The target was a phage protein, with the sequence: MFRIIFPNTWYVDHHGTPCRILRSTHNKVHYIRKGRTCIASMFRFNHDFEPVNKADADRIAEEIETAEHIKKLRAIRRK

The starting antibody Fv, numbered sequentially along each chain (binder residues are marked HC or LC, target residues left unmarked), was: VH: QVQLQQPGAEVVKPGASVRLSCKASGYIFTLSIINWVKQRPGQGLEWIGNINLRNGKINHNEKFKSKATLTADTSSSTAYMQLSSLTSDDSAVYYCARSRERSGKFIYWGQGTTLTVSS VL: DVQMTQSPASLSVSVGETVTITCRASENINKDLAWYQQKQGKSPQLLVYAASLLEAGVPSRFSGSGSGTQYSLKINSLQSEDFGSYYCQHYKNGLSTFGSGTKLEIK

Predicted complex (target, then binder):
Amino acid sequence: MFRIIFPNTWYVDHHGTPCRILRSTHNKVHYIRKGRTCIASMFRFNHDFEPVNKADADRIAEEIETAEHIKKLRAIRRK
Amino acid sequence: QVQLQQPGAEVVKPGASVRLSCKASGYIFTLSIINWVKQRPGQGLEWIGNINLRNGKINHNEKFKSKATLTADTSSSTAYMQLSSLTSDDSAVYYCARSRERSGKFIYWGQGTTLTVSS
Amino acid sequence: DVQMTQSPASLSVSVGETVTITCRASENINKDLAWYQQKQGKSPQLLVYAASLLEAGVPSRFSGSGSGTQYSLKINSLQSEDFGSYYCQHYKNGLSTFGSGTKLEIK
């Protein structure tokens, strides 16, 4: 459970969403998730997040972005 | 998002074997641990065992060690559980559920396969 | 082998009441404990994990607490959609055991 959390490293949360670390303190981790700045307690971070390499994070982010774009196109067509 | 897909029902004869499947969708399949859970009608949940898809490690509930065989095929993102020497006691809903190496909570659940062992 | 003792087996309560369900582990499980809700005919759904962390989308009237061998799930101001079955689960050391369940019924 004791690991060094470096800025600009990549993780996935327990839902599989890629997150990029901004900074950490002794009790909190600040990160970007789906383009938004988020904060997790160190306790939640240690239980939910697993490291991934940047290539995998980028591929997952692209898949999420594509799926969201398709949803938007389908919603427009239904109007 | 990871979704777990299971066939809805299986009907088999006593003494036979059956292989239940659990197909995961999502890029992070190899970061997953697939758990199997039994629930007889009107009864509680029983953990059967799991398989770590990164390294192939298997853990069993001792009760099911001789009954259930867990495997996976990473190329198809599918986990399997084979149940052998089926009896009426094996009639139940069988769920697959996903956990992670860092913690064993079950984040995503399949819809369950209803297994009926009938002569 | 870790055993989980869940109580009560059932509760009959009214909307708006507060409910507490407990689980005792046969050994220290270091907060590797989750709570699940199961509606009839449906898969279980994660409510609480790590003893006290609320899963995304779960209403704040649910809370978990405990450490060591003693754990609780509390439901404040019970709503009609909260009726169903509840299970605790330890997940220590890559193994798992469920409690026997608590059926929560409308009085």
């Amino acid at each position: 459970m004791f690991r060094i959390i470096f800025p600009n490293t990549w993780y996935v949360d327990h839902h599989g969403t890629p997150c990029r670390i901004l900074r950490s303190t002794h009790n909190k981790v600040h990160y970007i998730r789906k383009g938004r700045t988020c904060i997790a307690s160190m306790f939640r971070f240690n239980h939910d997040f697993e490291p991934v390499n940047k290539a995998d994070a980028d591929r997952i982010a692209e898949e999420i972005e594509t799926a969201e774009h398709i949803k938007k196109l389908r919603a427009i067509r239904r109007k | 998002q990871v979704q777990l897909q299971q066939p809805g029902a299986e009907v088999v004869k006593p003494g036979a074997s059956v292989r239940l499947s659990c197909k995961a969708s999502g890029y992070i399949f190899t970061l997953s641990i697939i758990n199997w859970v039994k629930q007889r009608p009107g009864q509680g949940l029983e953990w059967i065992g799991n398989i770590n898809l990164r390294n192939g490690k298997i853990n069993h509930n001792e009760k099911f060690k001789s009954k259930a065989t867990l495997t996976a095929d990473t190329s198809s993102s599918t986990a399997y559980m084979q149940l052998s020497s089926l009896t009426s006691d094996d009639s139940a809903v069988y769920y697959c559920a996903r956990s992670r190496e860092r913690s064993g909570k079950f984040i995503y659940w399949g819809q369950g396969t209803t297994l009926t062992v009938s002569s | 082998d870790v055993q989980m003792t869940q109580s009560p087996a059932s509760l009959s309560v009214s909307v708006g009441e507060t409910v507490t369900i407990t689980c005792r582990a046969s050994e220290n499980i270091n907060k590797d404990l989750a709570w699940y809700q199961q509606k009839q005919g449906k898969s279980p759904q994660l409510l609480v994990y790590a003893a006290s962390l609320l899963e995304a989308g779960v209403p704040s009237r649910f809370s978990g607490s405990g450490s060591g061998t003693q754990y609780s799930l509390k439901i404040n101001s019970l709503q009609s959609e909260d009726f169903g079955s509840y299970y605790c689960q330890h997940y220590k050391n890559g193994l798992s055991t469920f409690g026997s369940g608590t059926k929560l019924e409308i009085k």

All structures and outcomes were computed, each verdict coming from a structure prediction rather than an assay.

## Variant 1: HC 27 and 28

HC Y27S + I28V was predicted to be neutral. In CDR-H1, HC Tyr27 had packed against the target's helical Arg59 and Ile60, which serine only grazed. HC Val28, however, settled against Gly16 and Ile60, where isoleucine had made little contact. Loss and gain may have cancelled, and the starting design remained the parent.

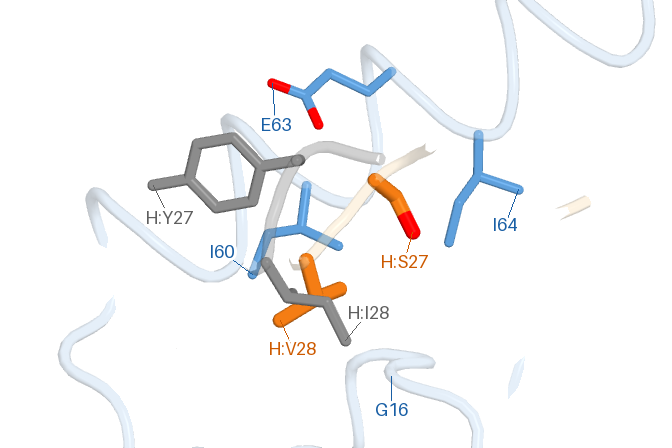
HC Y27S + I28V near target Gly16, Ile60, Glu63 and Ile64, with the old binder laid onto the new pose, old side chains gray, new ones orange and target residues blue. These views use one predicted model apiece and draw its polar contacts as dashes; the description keeps to bonds found in a majority of the models.

## Variant 2: HC 100 and 103

HC R100Q + S103H, in CDR-H3, was predicted to be beneficial and became the parent. HC Arg100 had formed a salt bridge with Glu50 and a hydrogen bond to the Asp13 backbone. Glutamine instead packed against His14 and Glu50 and bonded to the Asp48 backbone. HC Ser103 had scarcely reached His47, whereas histidine lay against His47 and Asp48 and bonded to the backbone of Asn46 and Phe49. A closer polar fit along this stretch apparently outweighed the salt bridge, although neither substitution was tested alone.

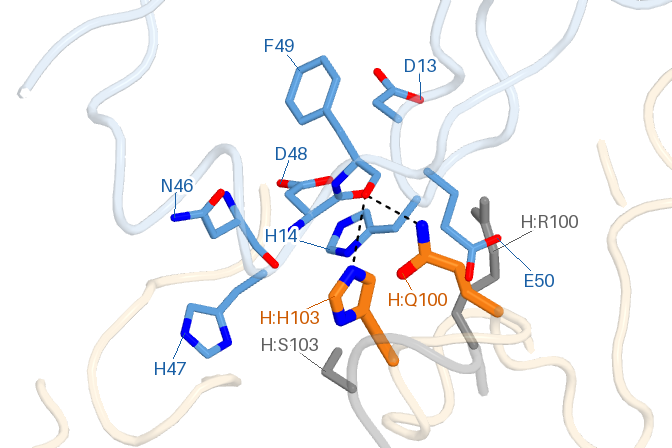
HC R100Q + S103H with target Asp13, His14, Asn46 to Phe49, and Glu50.

## Variant 3: HC 27 and 100

HC Y27E + Q100R proved deleterious in the prediction. The restored arginine recovered its bond to the Asp13 backbone but no salt bridge, and glutamine's contacts were lost. HC His103 also released the Phe49 backbone. HC Glu27 gave up tyrosine's packing on Glu63 and placed an acid near it, so either substitution could have been responsible.

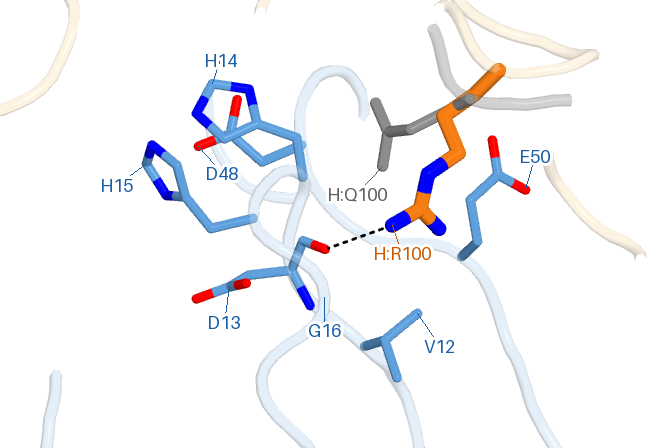
HC Q100R with target Val12 to Gly16, Asp48 and Glu50.

## Variant 4: HC 30 and 100

HC T30Q + Q100T was predicted to be strongly deleterious. HC position 30, previously without steady contact, merely brushed Asp56 and Arg59. HC Thr100 hydrogen-bonded to Glu50 but was probably too short to span His14 and Asp48 as glutamine had. The neighbouring HC Glu101 also lost its backbone bond to Glu50.

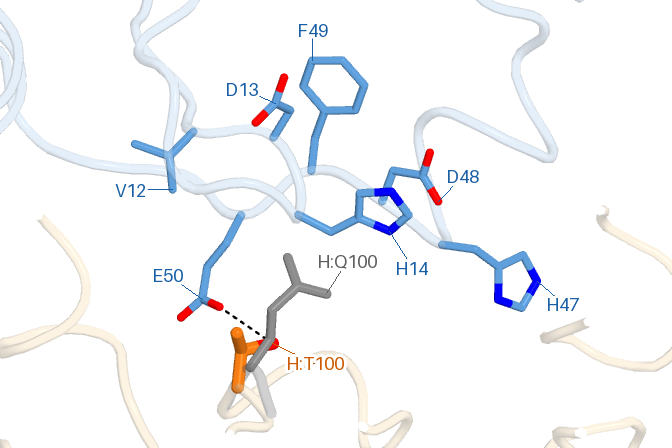
HC Q100T with target Val12 to His14 and His47 to Glu50.

## Variant 5: HC 101 and LC 49

For HC E101D + LC Y49E, the predicted effect was strongly deleterious, and no reliable binding pose emerged. HC Glu101 had held Glu50 through its backbone, while the framework residue LC Tyr49 had packed on His14 and Asp48 and hydrogen-bonded to the latter. An acid facing Asp48 could plausibly repel it, but without a pose this remained conjecture.

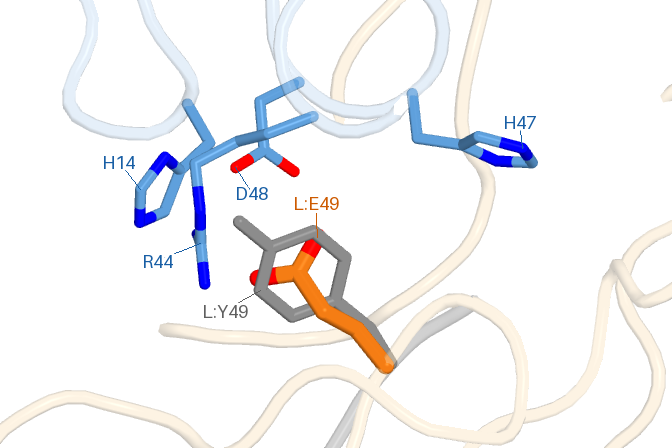
LC Y49E with target His14, Arg44, His47 and Asp48.

## Variant 6: LC 49 and 52

LC Y49W + S52P was predicted to be strongly deleterious. Tryptophan preserved the packing on His14 but, lacking tyrosine's hydroxyl, lost its hold on Asp48. In CDR-L2, LC Pro52 packed on Phe43, which serine had hardly touched. The lost hydrogen bond was a likely cost, though proline may also have strained the loop.

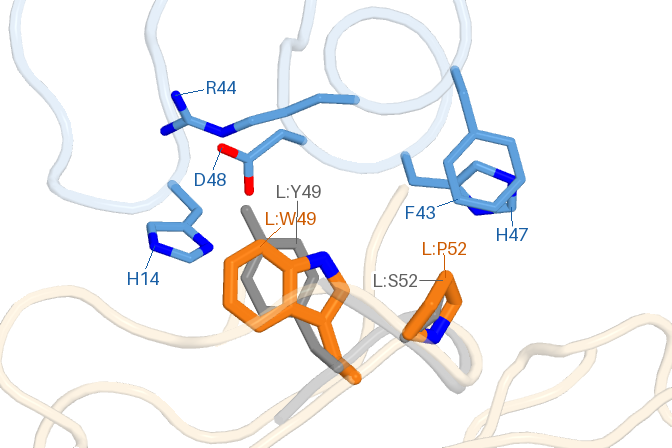
LC Y49W + S52P with target His14, Phe43, Arg44, His47 and Asp48.

## Variant 7: HC 103 and LC 53

The prediction for HC H103Y + LC L53V was deleterious. HC Tyr103 still packed on His47, but histidine's bonds to the target backbone and its packing on Asp48 disappeared. LC Val53 fell short of Phe43 and Arg44, against which leucine had rested. Both positions thus seemed to fit less closely.

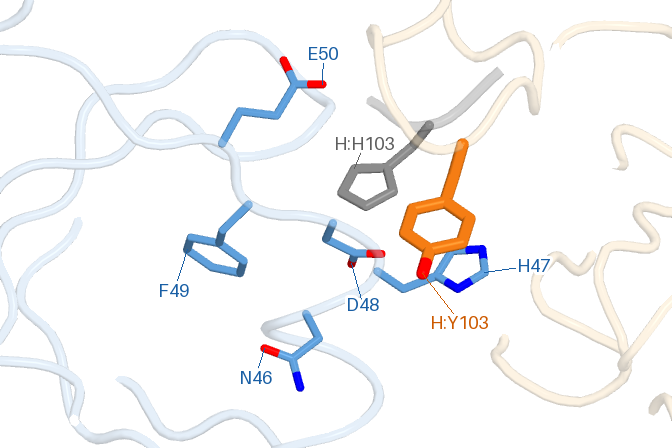
HC H103Y with target Asn46 to Glu50.

## Variant 8: HC 107 and 108

HC I107V + Y108L was predicted to be beneficial and was carried forward. Valine kept isoleucine's packing on His14, while HC Leu108 lost tyrosine's contact with His15. These local changes did not explain the gain. LC Tyr49 and LC Leu53 newly packed on His47, so a small shift of the whole interface may have contributed.

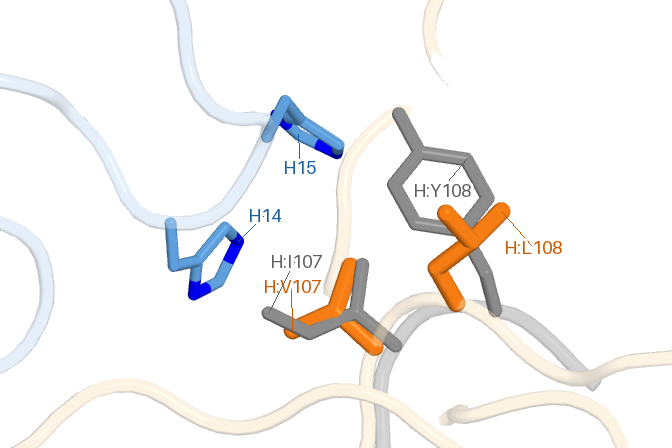
HC I107V + Y108L with target His14 and His15.

## Variant 9: HC 105 and 107

With HC K105N + V107S, the prediction was strongly deleterious and gave no dependable pose. Both parent residues had packed on His14, and HC Lys105 had also hydrogen-bonded to it and to the His47 backbone. Short polar side chains probably offered too little reach and nonpolar surface to enclose this histidine.

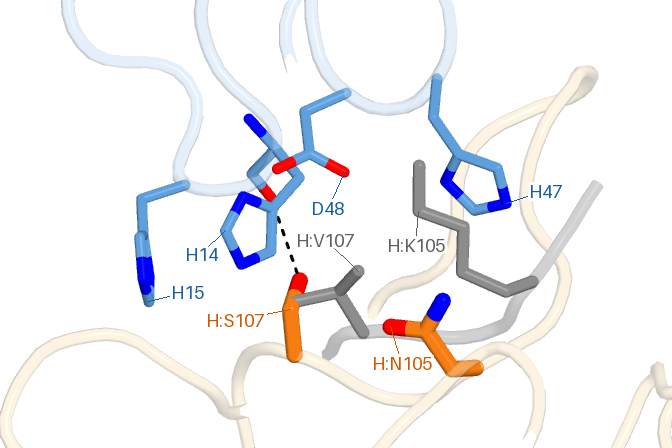
HC K105N + V107S with target His14, His15, His47 and Asp48.

## Variant 10: LC 49 and 54

LC Y49S + L54M was predicted to be deleterious. In this parent, LC Tyr49 packed on His14 and His47 and hydrogen-bonded to Arg44 and Asp48, whereas serine only skimmed Asp48. LC Met54 retained leucine's backbone bond to Arg44. The missing ring was therefore the likelier cause, suggesting that a hydroxyl needed tyrosine's length to be useful here.

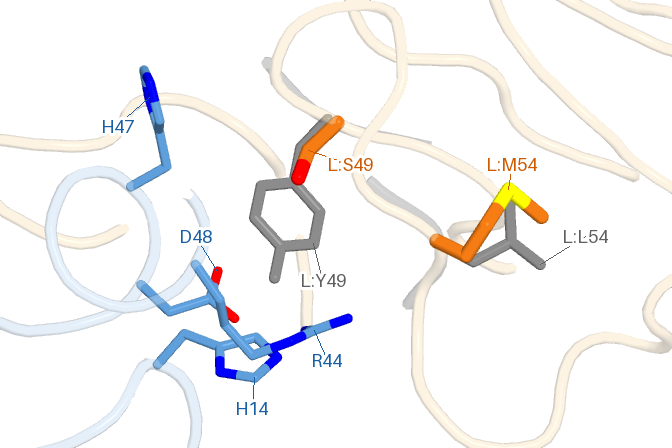
LC Y49S + L54M with target His14, Arg44, His47 and Asp48.

## Variant 11: HC 101 and 105

A strongly deleterious effect was predicted for HC E101K + K105N, which could not be placed reliably on the target. Lysine at HC 101 might have relieved glutamate's like-charge approach to Glu50, but no benefit was evident. Both variants carrying HC Asn105 had lost their pose, implicating lysine's contacts with His14 and His47 without isolating them.

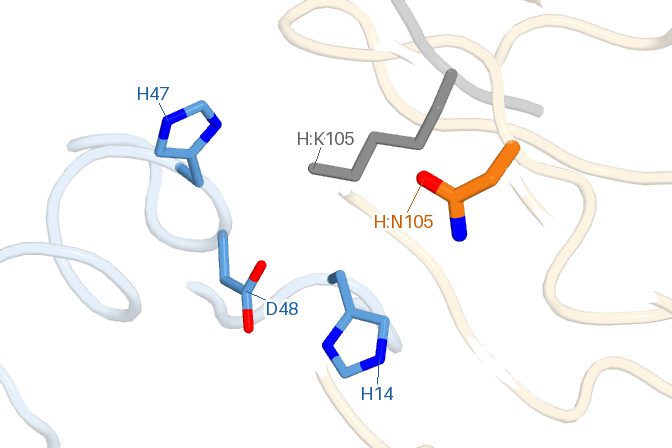
HC K105N with target His14, His47 and Asp48.

## Variant 12: HC 102 and LC 55

HC R102W + LC E55F was predicted to be strongly deleterious. Tryptophan kept arginine's backbone bond to Glu50 and its packing on Glu50 and Pro51, added Met1, and removed a positive charge near Arg3. LC Phe55, by contrast, replaced glutamate's hydrogen bonds to His14 and His15 with packing alone. The histidines probably needed a polar partner, although HC Tyr27 also slipped away from Asp56 and Arg59.

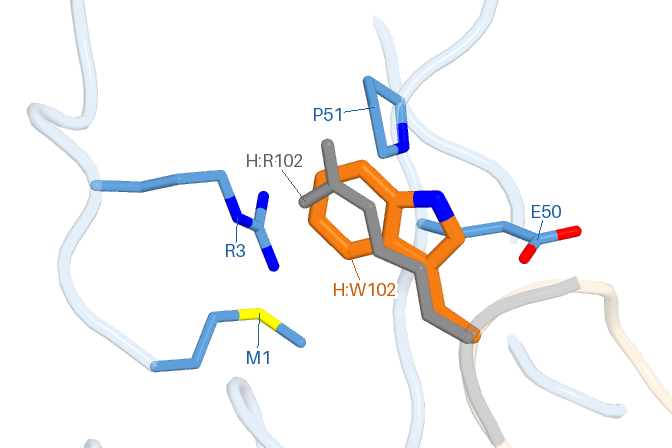
HC R102W with target Met1, Arg3, Glu50 and Pro51.

## Variant 13: HC 101 and 105

HC E101N + K105Y came out as strongly deleterious in the prediction. HC Tyr105 reproduced lysine's contacts with His14 and packed on His47, but lost the bond to the His47 backbone. HC Asn101 no longer bonded to Glu50, and HC Gln100 and HC Arg102 lost their hold on that residue too. CDR-H3 thus appeared to have peeled away from the target strand.

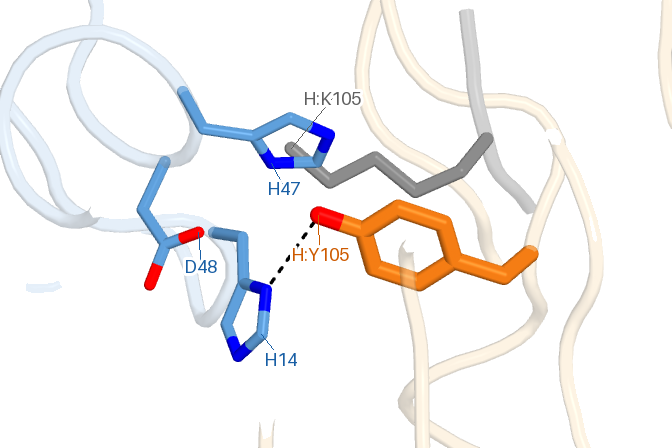
HC K105Y with target His14, His47 and Asp48.

## Variant 14: HC 26 and 103

HC G26R + H103E was predicted to be neutral, so the parent was retained. HC Arg26 made a backbone hydrogen bond to Glu63, which glycine had only approached, while HC Tyr27 left Asp56. HC Glu103 packed on and hydrogen-bonded to His47 but gave up histidine's contacts with Asp48 and Phe49. The exchanges seemed to balance.

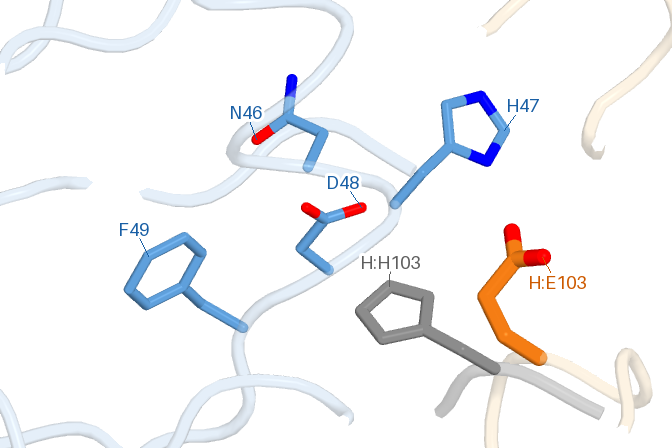
HC H103E with target Asn46, His47, Asp48 and Phe49.

## Variant 15: HC 101 and 108

HC E101Q + L108Y was predicted to be beneficial and became the parent. Glutamine kept the backbone bond to Glu50 and now packed against it, presumably because an amide of the same length avoided repulsion between two acids. The restored HC Tyr108 packed on His15 and bonded to its backbone, where leucine had made no steady contact. Either substitution could have contributed.

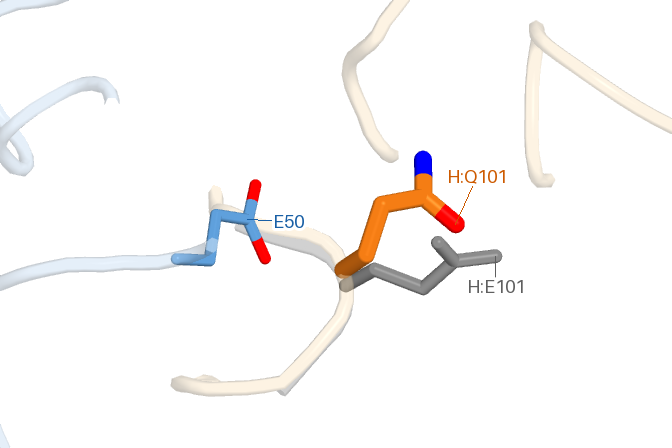
HC E101Q with target Glu50.

## Variant 16: HC 101 and 103

HC Q101L + H103S was predicted to be strongly deleterious. Leucine maintained the backbone bond to Glu50 but not the packing. HC Ser103 was apparently too small to replace histidine against His47, Asp48 and the Phe49 backbone. Further away, HC Tyr27 lost Asp56 and Arg59, suggesting a wider displacement.

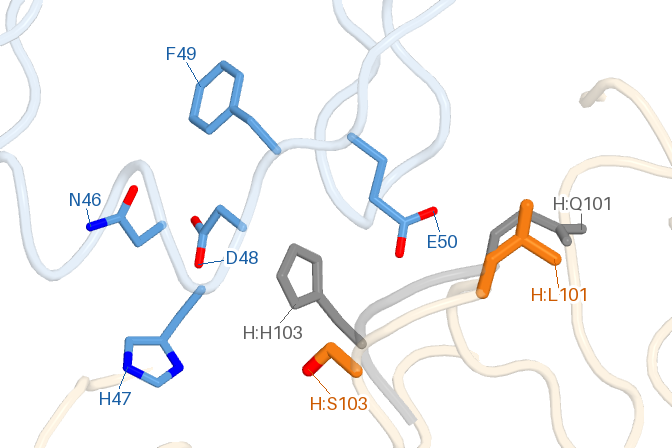
HC Q101L + H103S with target Asn46 to Glu50.

## Variant 17: HC 101 and 108

For HC Q101N + Y108L, a deleterious effect was predicted. The shorter asparagine retained the backbone bond to Glu50 without packing on it, and HC Leu108 again left His15. Because that leucine had earlier accompanied a gain, its effect may have depended on context, or the shortened amide may have carried the cost.

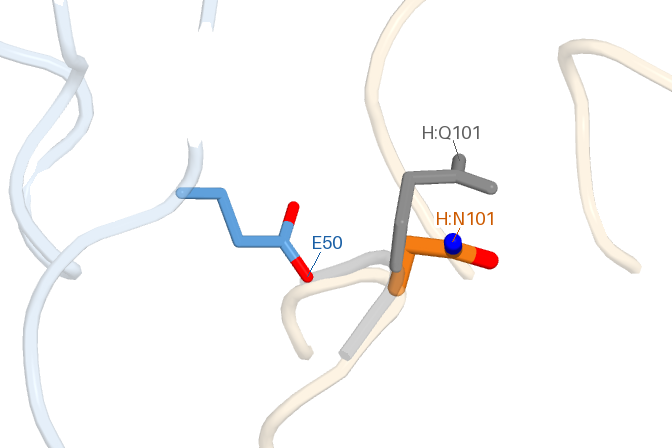
HC Q101N with target Glu50.

## The resulting design

Variant 15 was the best overall, with a confidently modelled interface and a large predicted improvement over the start. It carried HC R100Q + E101Q + S103H + I107V and an unchanged LC.

Its sequence was: VH: QVQLQQPGAEVVKPGASVRLSCKASGYIFTLSIINWVKQRPGQGLEWIGNINLRNGKINHNEKFKSKATLTADTSSSTAYMQLSSLTSDDSAVYYCARSQQRHGKFVYWGQGTTLTVSS VL: DVQMTQSPASLSVSVGETVTITCRASENINKDLAWYQQKQGKSPQLLVYAASLLEAGVPSRFSGSGSGTQYSLKINSLQSEDFGSYYCQHYKNGLSTFGSGTKLEIK

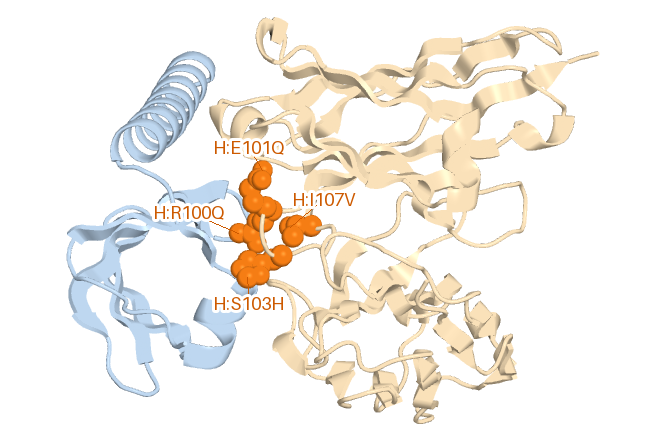
The final complex, with the target pale blue, the binder pale orange and side chains differing from the start as orange spheres.

## What the predictions favored

Since substitutions were made in pairs, the preferences at single positions remained inferences. The predictions favored enclosing the target's His14 and His15 with both packing and hydrogen bonds: a long lysine at HC 105, a compact hydrophobic valine at HC 107, an acceptor such as glutamate at LC 55 and, less certainly, tyrosine at HC 108.

Along His47 to Glu50, they favored uncharged polar side chains of sufficient reach, namely glutamine at HC 100 and 101 and histidine at HC 103, where glutamate appeared tolerable. The backbone of HC 101 and 102 anchored Glu50. LC 49 seemed to need both the ring and the hydroxyl of tyrosine to bridge His14 and Asp48, while leucine at LC 53 covered Phe43 and Arg44. CDR-H1 contacts with the helix from Asp56 to Glu63 appeared more adaptable.

The predictions disfavored shortening HC 100, 101 or 105, replacing LC Tyr49, and trading hydrogen bonds to the histidines for aromatic bulk. Salt bridges were a poor guide: the one to Glu50 was given up in a beneficial variant, and one between HC Lys105 and Asp48 repeatedly appeared in deleterious ones.